# A nanobody against ZapA, one mutant at a time

The target is ZapA, a bacterial cell division protein, here from Acetobacteraceae. The site combines a strand-and-turn segment near its N-terminus with the end of a helix and the short glycine- and proline-containing loop that follows. Every structure and binding outcome described here is a computational prediction, not a measurement.

Target sequence: MAQIMLRINGYAYTIGCRDGEERHLELMGAEVNRYVERIRASAGPSGEARMLVMASLIMADEMAELRAKLGSITADGKPDDRLDNQLNRMADRAEEIADSLERPAHLREQDA

Starting nanobody: EVQLVESGGGQVETGGSLRLSCQASGSTGKINQMAWFRQRPGKEREFVATINWDDGSTTYGSSVKGRFTISRDNAKSTVYLQMNSLKPEDTAVYYCYAITDGGESWGQGTQVTVSS

Predicted complex (target, then binder):
Amino acid sequence: MAQIMLRINGYAYTIGCRDGEERHLELMGAEVNRYVERIRASAGPSGEARMLVMASLIMADEMAELRAKLGSITADGKPDDRLDNQLNRMADRAEEIADSLERPAHLREQDA
Amino acid sequence: EVQLVESGGGQVETGGSLRLSCQASGSTGKINQMAWFRQRPGKEREFVATINWDDGSTTYGSSVKGRFTISRDNAKSTVYLQMNSLKPEDTAVYYCYAITDGGESWGQGTQVTVSS
């Protein structure tokens, strides 16, 4: 069990993670900061909670677009139950990963 | 709690310049970010410029980029907005904004009027 400190929108967060996941979380924190910078560039700075909500909404919107693109990748327009099952499995996996990162890493309450 | 006091507003002709100042006072810990927003008549408040207090990096709204410059004086806890090449569209109430360890704070606003 390891700990890492992320700095997002100028706020420091201590987050627990599995040994060996530190670099991945650093990269994900940098990704979140890119969304924060986009919001700051267009709408200016906001408080901690509002900025994170806006960044989360943008990320959720992009994830919905990616899921739609995955669902539309059917070879030569052939709907296939096997492909539908695979896409559902991929979507379930993405949700598991997001829950693992967001739930344990939820900000002020996750200081492990 | 941080208190923000703006100054430097006024009336100026198109093409002119003004410099706004905003001094932060009070005891809330570290300043993280300071910014300027404005509200034009009949419009929603919009972002103008911001400066990160740690590294000095700046970001500008697209309508003012290249004409306005945000800067700071750490010793005085003061942020400035140099406004050049002013246009009638820049007429607004300009608000100072700060994010500190104690939260967000807004100034009372200073009027800028650009006449043709």

Numbering runs sequentially along each chain, without an antibody numbering scheme. On the target, R7, N9, G10 and Y11 form the strand-and-turn segment, R40, A41 and A43 lie in the helix, and G44, P45, S46 and G47 form the loop.

At the start, binder residues Q33, A35, F37, F47, T50 and Y97 surround the target's P45. Binder F47 and T59 rest on target A41, while binder Y97 and E104 hydrogen-bond to the backbone of target G47. Each mutant is made from, and compared with, the best design so far, called the template. Replacements are always in the binder.

## CDR3 and its surroundings

What does I99→L, in CDR3, do to binding?

Result: It is predicted to strengthen binding. Isoleucine only grazes the target's Y11, P45 and S46, whereas leucine settles against Y11. Leucine branches farther from the backbone, which may help it reach the ring. Binder Y97 loses its hydrogen bond to target G47, yet the mutant becomes the template.

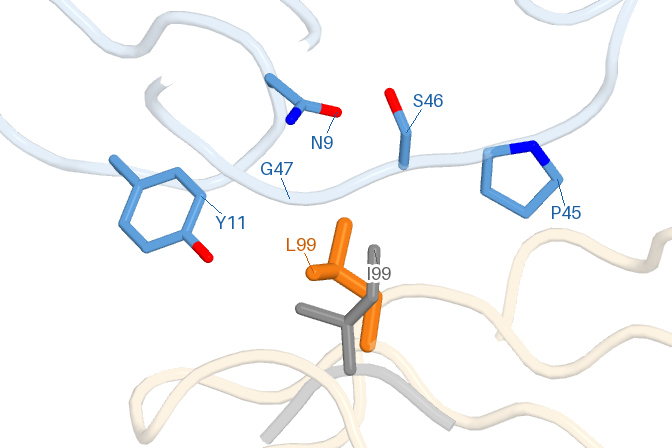
I99→L near target Y11, P45 and S46, with the old side chain gray, the new one orange and target residues blue. In every panel, a dashed line is a polar contact in that particular model; the text follows the consensus of the predictions, so the two can differ.

How does T59→L/E104→L, spanning CDR2 and CDR3, compare?

Result: Predicted affinity is far lower. In the template, T59 lies against target A41, and E104 has a hydrogen bond to the target's G47 backbone and a salt bridge to its R50. Leucine can supply neither polar interaction. The mutant has no reliable pose, and this pairing cannot separate the replacements.

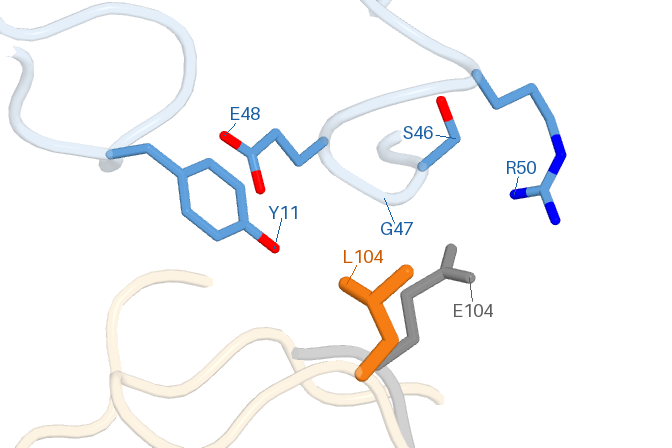
E104→L near target G47 and R50, with the mutant laid onto the template's pose.

What follows from Y97→F/T100→L, both in CDR3?

Result: The mutant is less likely to bind, by the model. Y97 lies against target P45 and S46, while T100 only brushes target Y11. The replacements remove hydroxyl groups and make CDR3 more hydrophobic, but with no dependable pose the cause stays open.

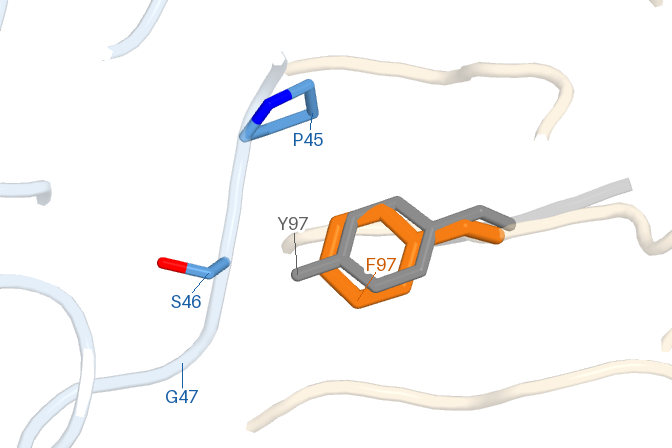
Y97→F beside target P45, S46 and G47.

## The CDRs along the target's strand and loop

What happens with N52→L in CDR2?

Result: Predicted affinity rises sharply. Asparagine has no stable target contact, but leucine rests on target R40, probably because arginine's long stem offers a nonpolar surface. The pose also shifts: binder N32 now meets target Y11 and hydrogen-bonds to the N9 backbone, and binder Q33 hydrogen-bonds to N9 too. The benefit may therefore extend beyond the leucine itself. This mutant is the new template.

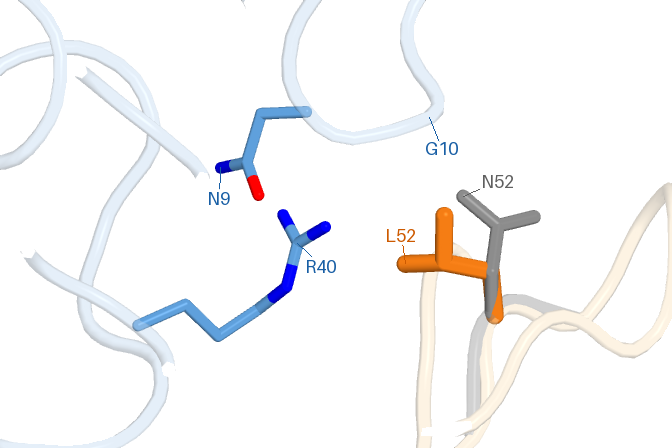
N52→L near target N9, G10 and R40, with the old binder laid onto the new pose.

How does N32→F/E104→Y, in CDR1 and CDR3, fare?

Result: It is predicted to weaken binding greatly. N32 touches target Y11 and hydrogen-bonds to the backbone of N9 and G10. E104 lies along target S46 and G47, bonding to the G47 backbone. Both become bulky aromatics, and the model cannot place the mutant with confidence. Either could be responsible.

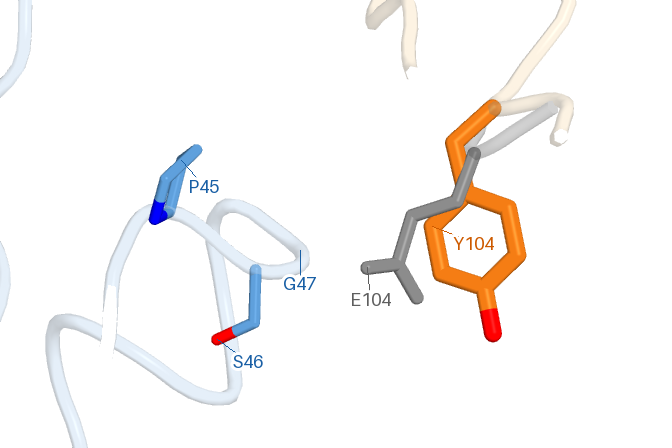
E104→Y near target S46 and G47, with the mutant laid onto the template's pose.

And E104→Y alone?

Result: Binding is again much less likely, by the model. No reliable pose emerges, so tyrosine is enough to cause a loss like the previous one. Its rigid ring may be a poor substitute for a flexible carboxylate beside the target's G47 backbone.

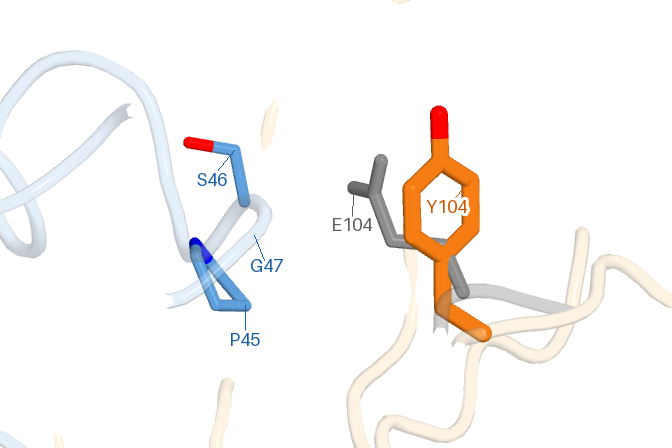
E104→Y beside target P45, S46 and G47, with the mutant laid onto the template's pose.

What is the effect of D54→E/Y97→H, in CDR2 and CDR3?

Result: Predicted affinity is lower. Glutamate keeps aspartate's salt bridge to target R7, and histidine, like tyrosine, contacts target P45. Binder L99, however, trades target Y11 for S46. That rearrangement may matter, although this mutant cannot show which replacement drives it.

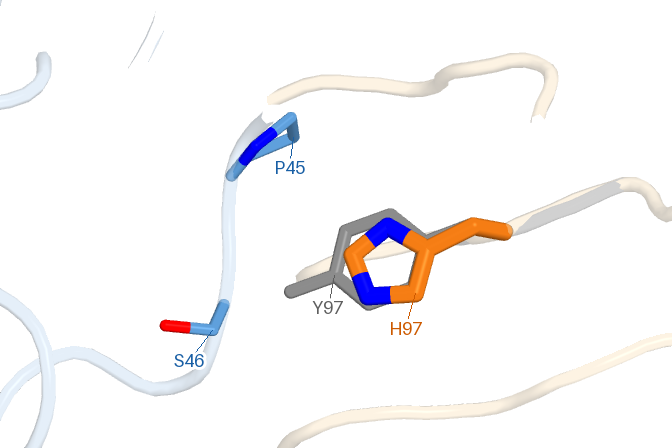
Y97→H near target P45 and S46, with the old binder laid onto the new pose.

## Around the target's proline loop and helix

What does A35→V, in CDR1, bring?

Result: A large drop in predicted affinity. Alanine sits directly against target P45, and the valine mutant has no trustworthy pose. Valine's extra methyl groups probably crowd the space that the proline occupies.

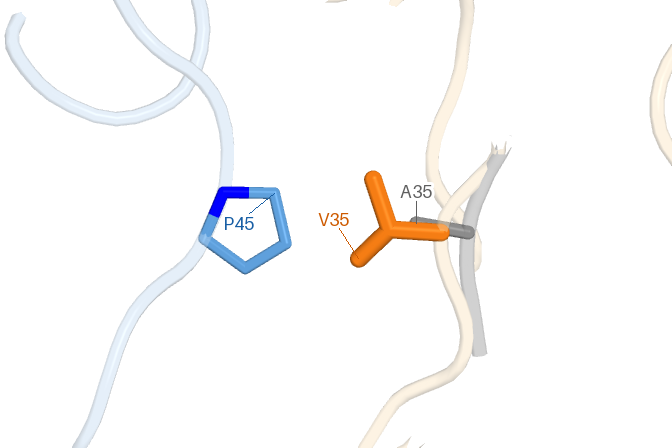
A35→V beside target P45, with the mutant laid onto the template's pose.

How does E104→L behave on its own?

Result: It is predicted to weaken binding severely. Leucine's side chain cannot reproduce glutamate's hydrogen bond to target G47, and the pose becomes uncertain. Together with the tyrosine mutant, this suggests that the position suits an acidic side chain better than a largely nonpolar one.

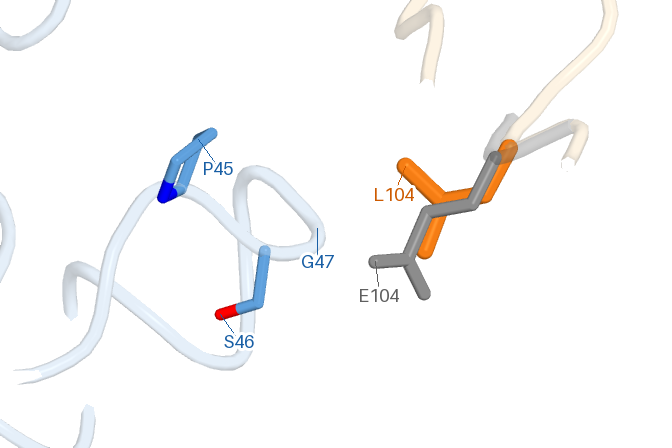
E104→L near target P45, S46 and G47, with the mutant laid onto the template's pose.

What about L52→R/E104→V, in CDR2 and CDR3?

Result: The model makes this mutant far less likely to bind. It adopts a different pose. Position 52 leaves target R40, with the arginine lying against Y11 and forming a salt bridge to E48. Valine gives up glutamate's hold on target S46 and G47 and merely skims G10. The new salt bridge evidently does not compensate, though neither replacement is isolated.

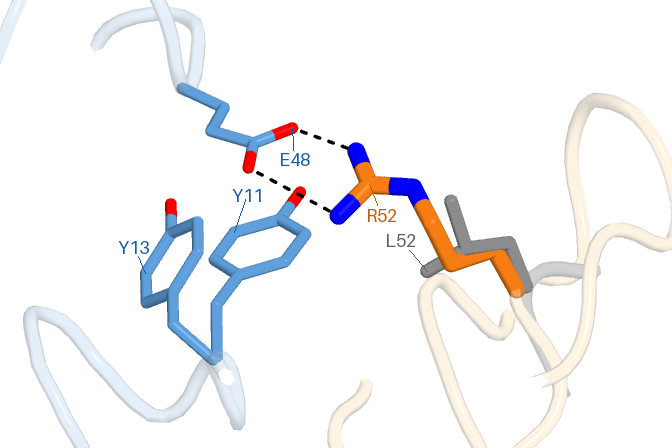
L52→R near target Y11, Y13 and E48, with the old binder laid onto the new pose.

Where does Q33→A/T59→F, in CDR1 and CDR2, lead?

Result: Predicted affinity falls steeply. Q33 links two parts of the target, hydrogen-bonding to N9 and touching P45, and alanine has neither its reach nor its amide. Phenylalanine puts a large ring where threonine meets target A41. Both are plausible costs, but there is no reliable pose to examine.

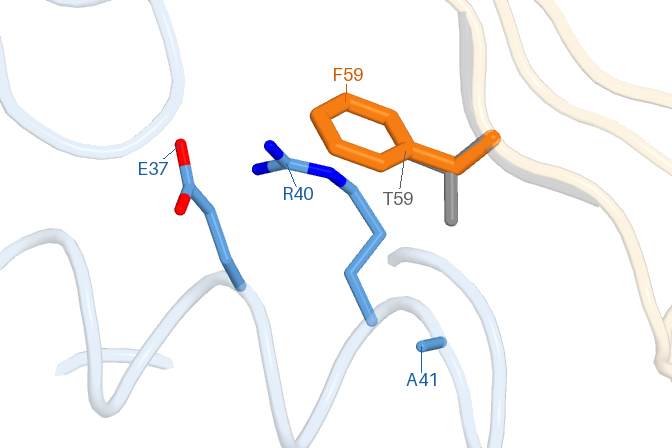
T59→F near target E37, R40 and A41, with the mutant laid onto the template's pose.

## Facing the target's strand and turn

What does D54→E do by itself?

Result: Predicted affinity is essentially unchanged, and the template stays. Either acid forms the salt bridge to target R7, so the extra length appears to be tolerated. This points to Y97→H as the likelier cause of the loss with D54→E/Y97→H.

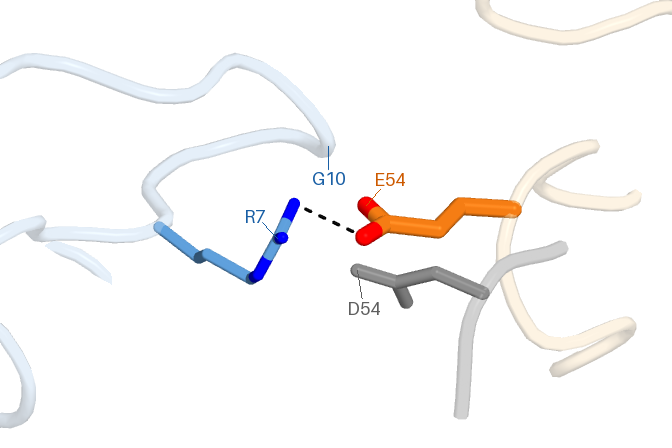
D54→E near target R7 and G10.

How does N32→F/L99→E, in CDR1 and CDR3, turn out?

Result: This mutant is more likely to bind, by the model. Phenylalanine gives up asparagine's hydrogen bonds to the target's N9 and G10 backbone but stays against Y11. Where leucine simply touched target Y11, glutamate hydrogen-bonds to it and to the G47 backbone, and also rests on G47. Binder Y97 regains its bond to G47, and binder L52 extends onto target N9 and G10, while binder E104 loses contact with S46.

Like leucine, glutamate is unbranched near the backbone and may reach Y11 more easily than isoleucine, with the addition of a polar tip. The credit belongs to the pair, however, and both replacements enter the template.

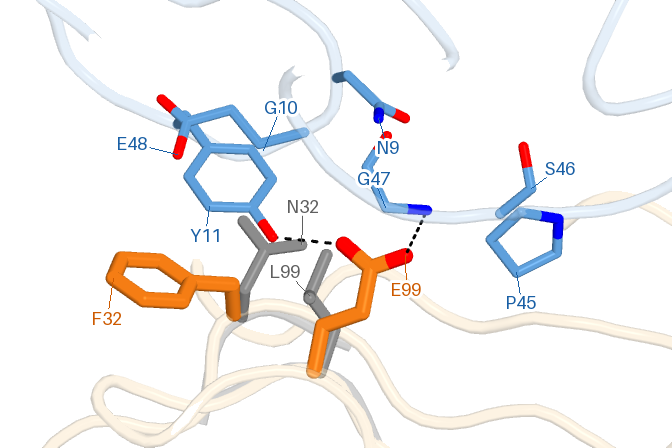
L99→E and N32→F near target N9, G10, Y11 and G47.

## CDR2 between the target's helix and strand

What is the outcome of L52→D?

Result: It is predicted to weaken binding greatly. Leucine fits against target N9, G10 and R40, whereas the aspartate mutant cannot be placed reliably. An acid might seem a natural partner for arginine, but this spot appears to reward nonpolar contact.

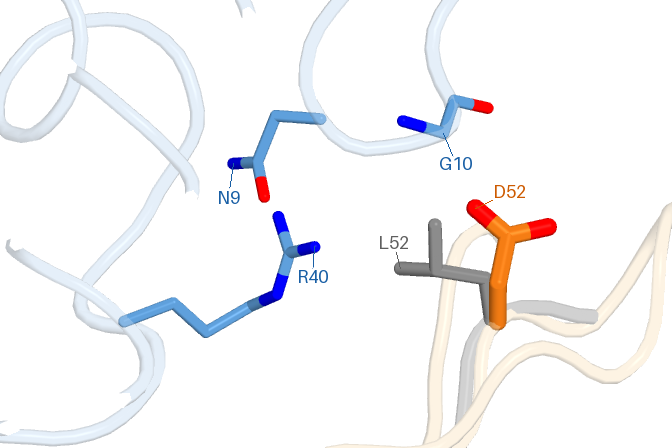
L52→D near target N9, G10 and R40, with the mutant laid onto the template's pose.

How does T59→I compare with the template?

Result: Its predicted affinity is much lower. Isoleucine keeps threonine's contact with target A41 and adds R40. Binder F32 gains contact with target G10, and binder Q33 and Y97 gain hydrogen bonds to R40 and the S46 backbone, respectively. However, binder L52 leaves target N9 and G10, and binder D54 loses its salt bridge to R7. The larger side chain may pull CDR2 away from the strand. The earlier leucine and phenylalanine mutants fit a preference for a small residue here, though both carried another replacement.

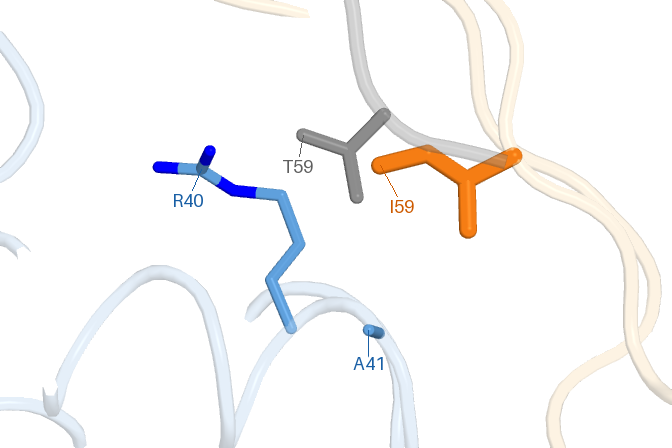
T59→I beside target R40 and A41.

What happens with T50→V?

Result: Predicted affinity stays about level, so the template is kept. Valine has nearly threonine's shape and touches the same target residues, R40 and P45, which suggests that the hydroxyl is dispensable. Binder Q33 swaps its P45 contact for a hydrogen bond to the target's N9 backbone, and binder L52 loses N9 and G10.

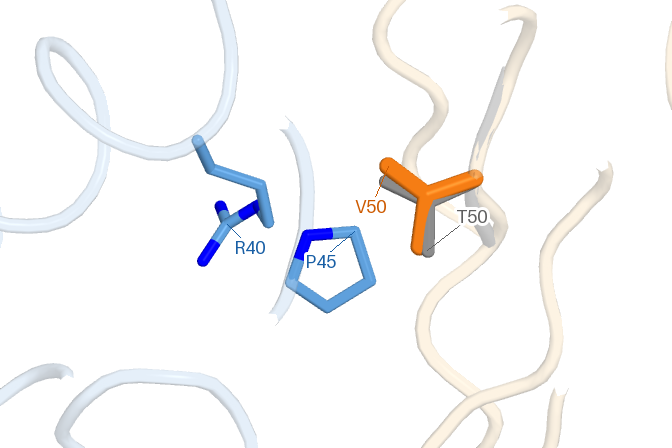
T50→V beside target R40 and P45.

What does L52→E do?

Result: By the model, binding becomes far less likely. Leucine's contacts with target N9, G10 and R40 give way to an uncertain pose. Glutamate is longer than aspartate but also fails to stand in for leucine, supporting the inference that this position favors a hydrophobic side chain.

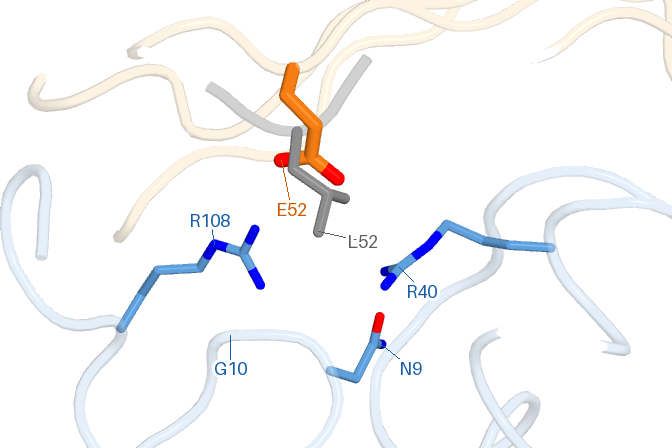
L52→E near target N9, G10 and R40, with the mutant laid onto the template's pose.

How does D54→N/E99→T, in CDR2 and CDR3, fare?

Result: Predicted affinity is far lower. Asparagine lacks the charge for a salt bridge and only grazes target R7. Threonine loses glutamate's hydrogen bonds to target Y11 and G47, making just glancing contact with Y11 and S46. Binder L52 also leaves target N9 and G10. Binder Y97 gains contact and a backbone hydrogen bond with S46, and binder E104 bonds to the G47 backbone, but these apparently do not make up the difference. The loss cannot be assigned to either acid alone.

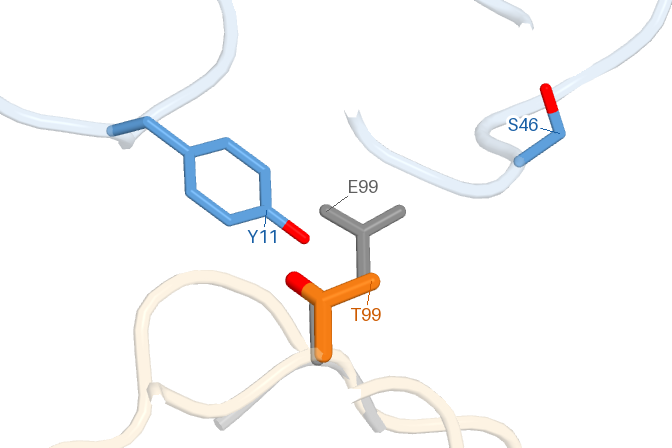
E99→T near target Y11 and S46, with the old binder laid onto the new pose.

## What the target wants from a binder

The best design carries N32→F/N52→L/I99→E. Its predicted affinity is far higher than that of the starting nanobody, and its modelled interface is moderately confident.

Final sequence: EVQLVESGGGQVETGGSLRLSCQASGSTGKIFQMAWFRQRPGKEREFVATILWDDGSTTYGSSVKGRFTISRDNAKSTVYLQMNSLKPEDTAVYYCYAETDGGESWGQGTQVTVSS

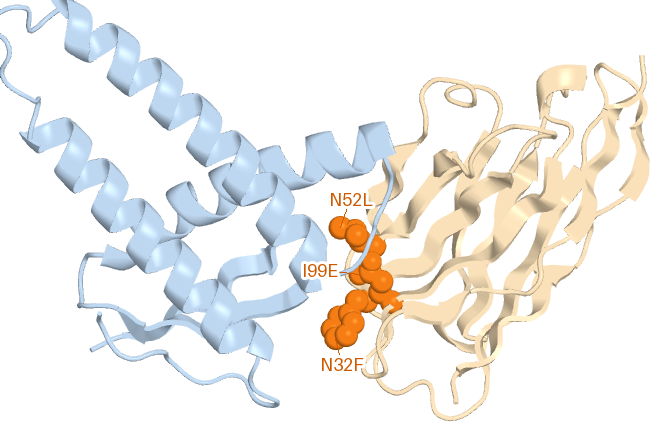
The final complex, with the target pale blue, the binder pale orange and side chains that differ from the start as orange spheres.

The predictions favor a close fit around the target's P45 and the adjoining helix. Binder Q33, A35, T50 and Y97 provide it, together with framework residues F37 and F47, which are never varied. Small residues are preferred at 35 and 59, threonine and valine both suit 50, and tyrosine remains the best-supported choice at 97.

Toward the target's strand, the predictions favor leucine at binder position 52, against N9, G10 and R40, and either acid at 54, opposite R7. Binder F32 and E99 are favored as a pair, with the ring on target Y11 and the carboxylate linking Y11 to the G47 backbone. Glutamate is also preferred at binder position 104, beside G47.

They argue against added bulk at 35 or 59, charge at 52, and hydrophobic or aromatic replacements at 104. They also caution against removing the acids at 54 and 99 together, and against gaining local contacts at the expense of the binder's hold on the strand and turn.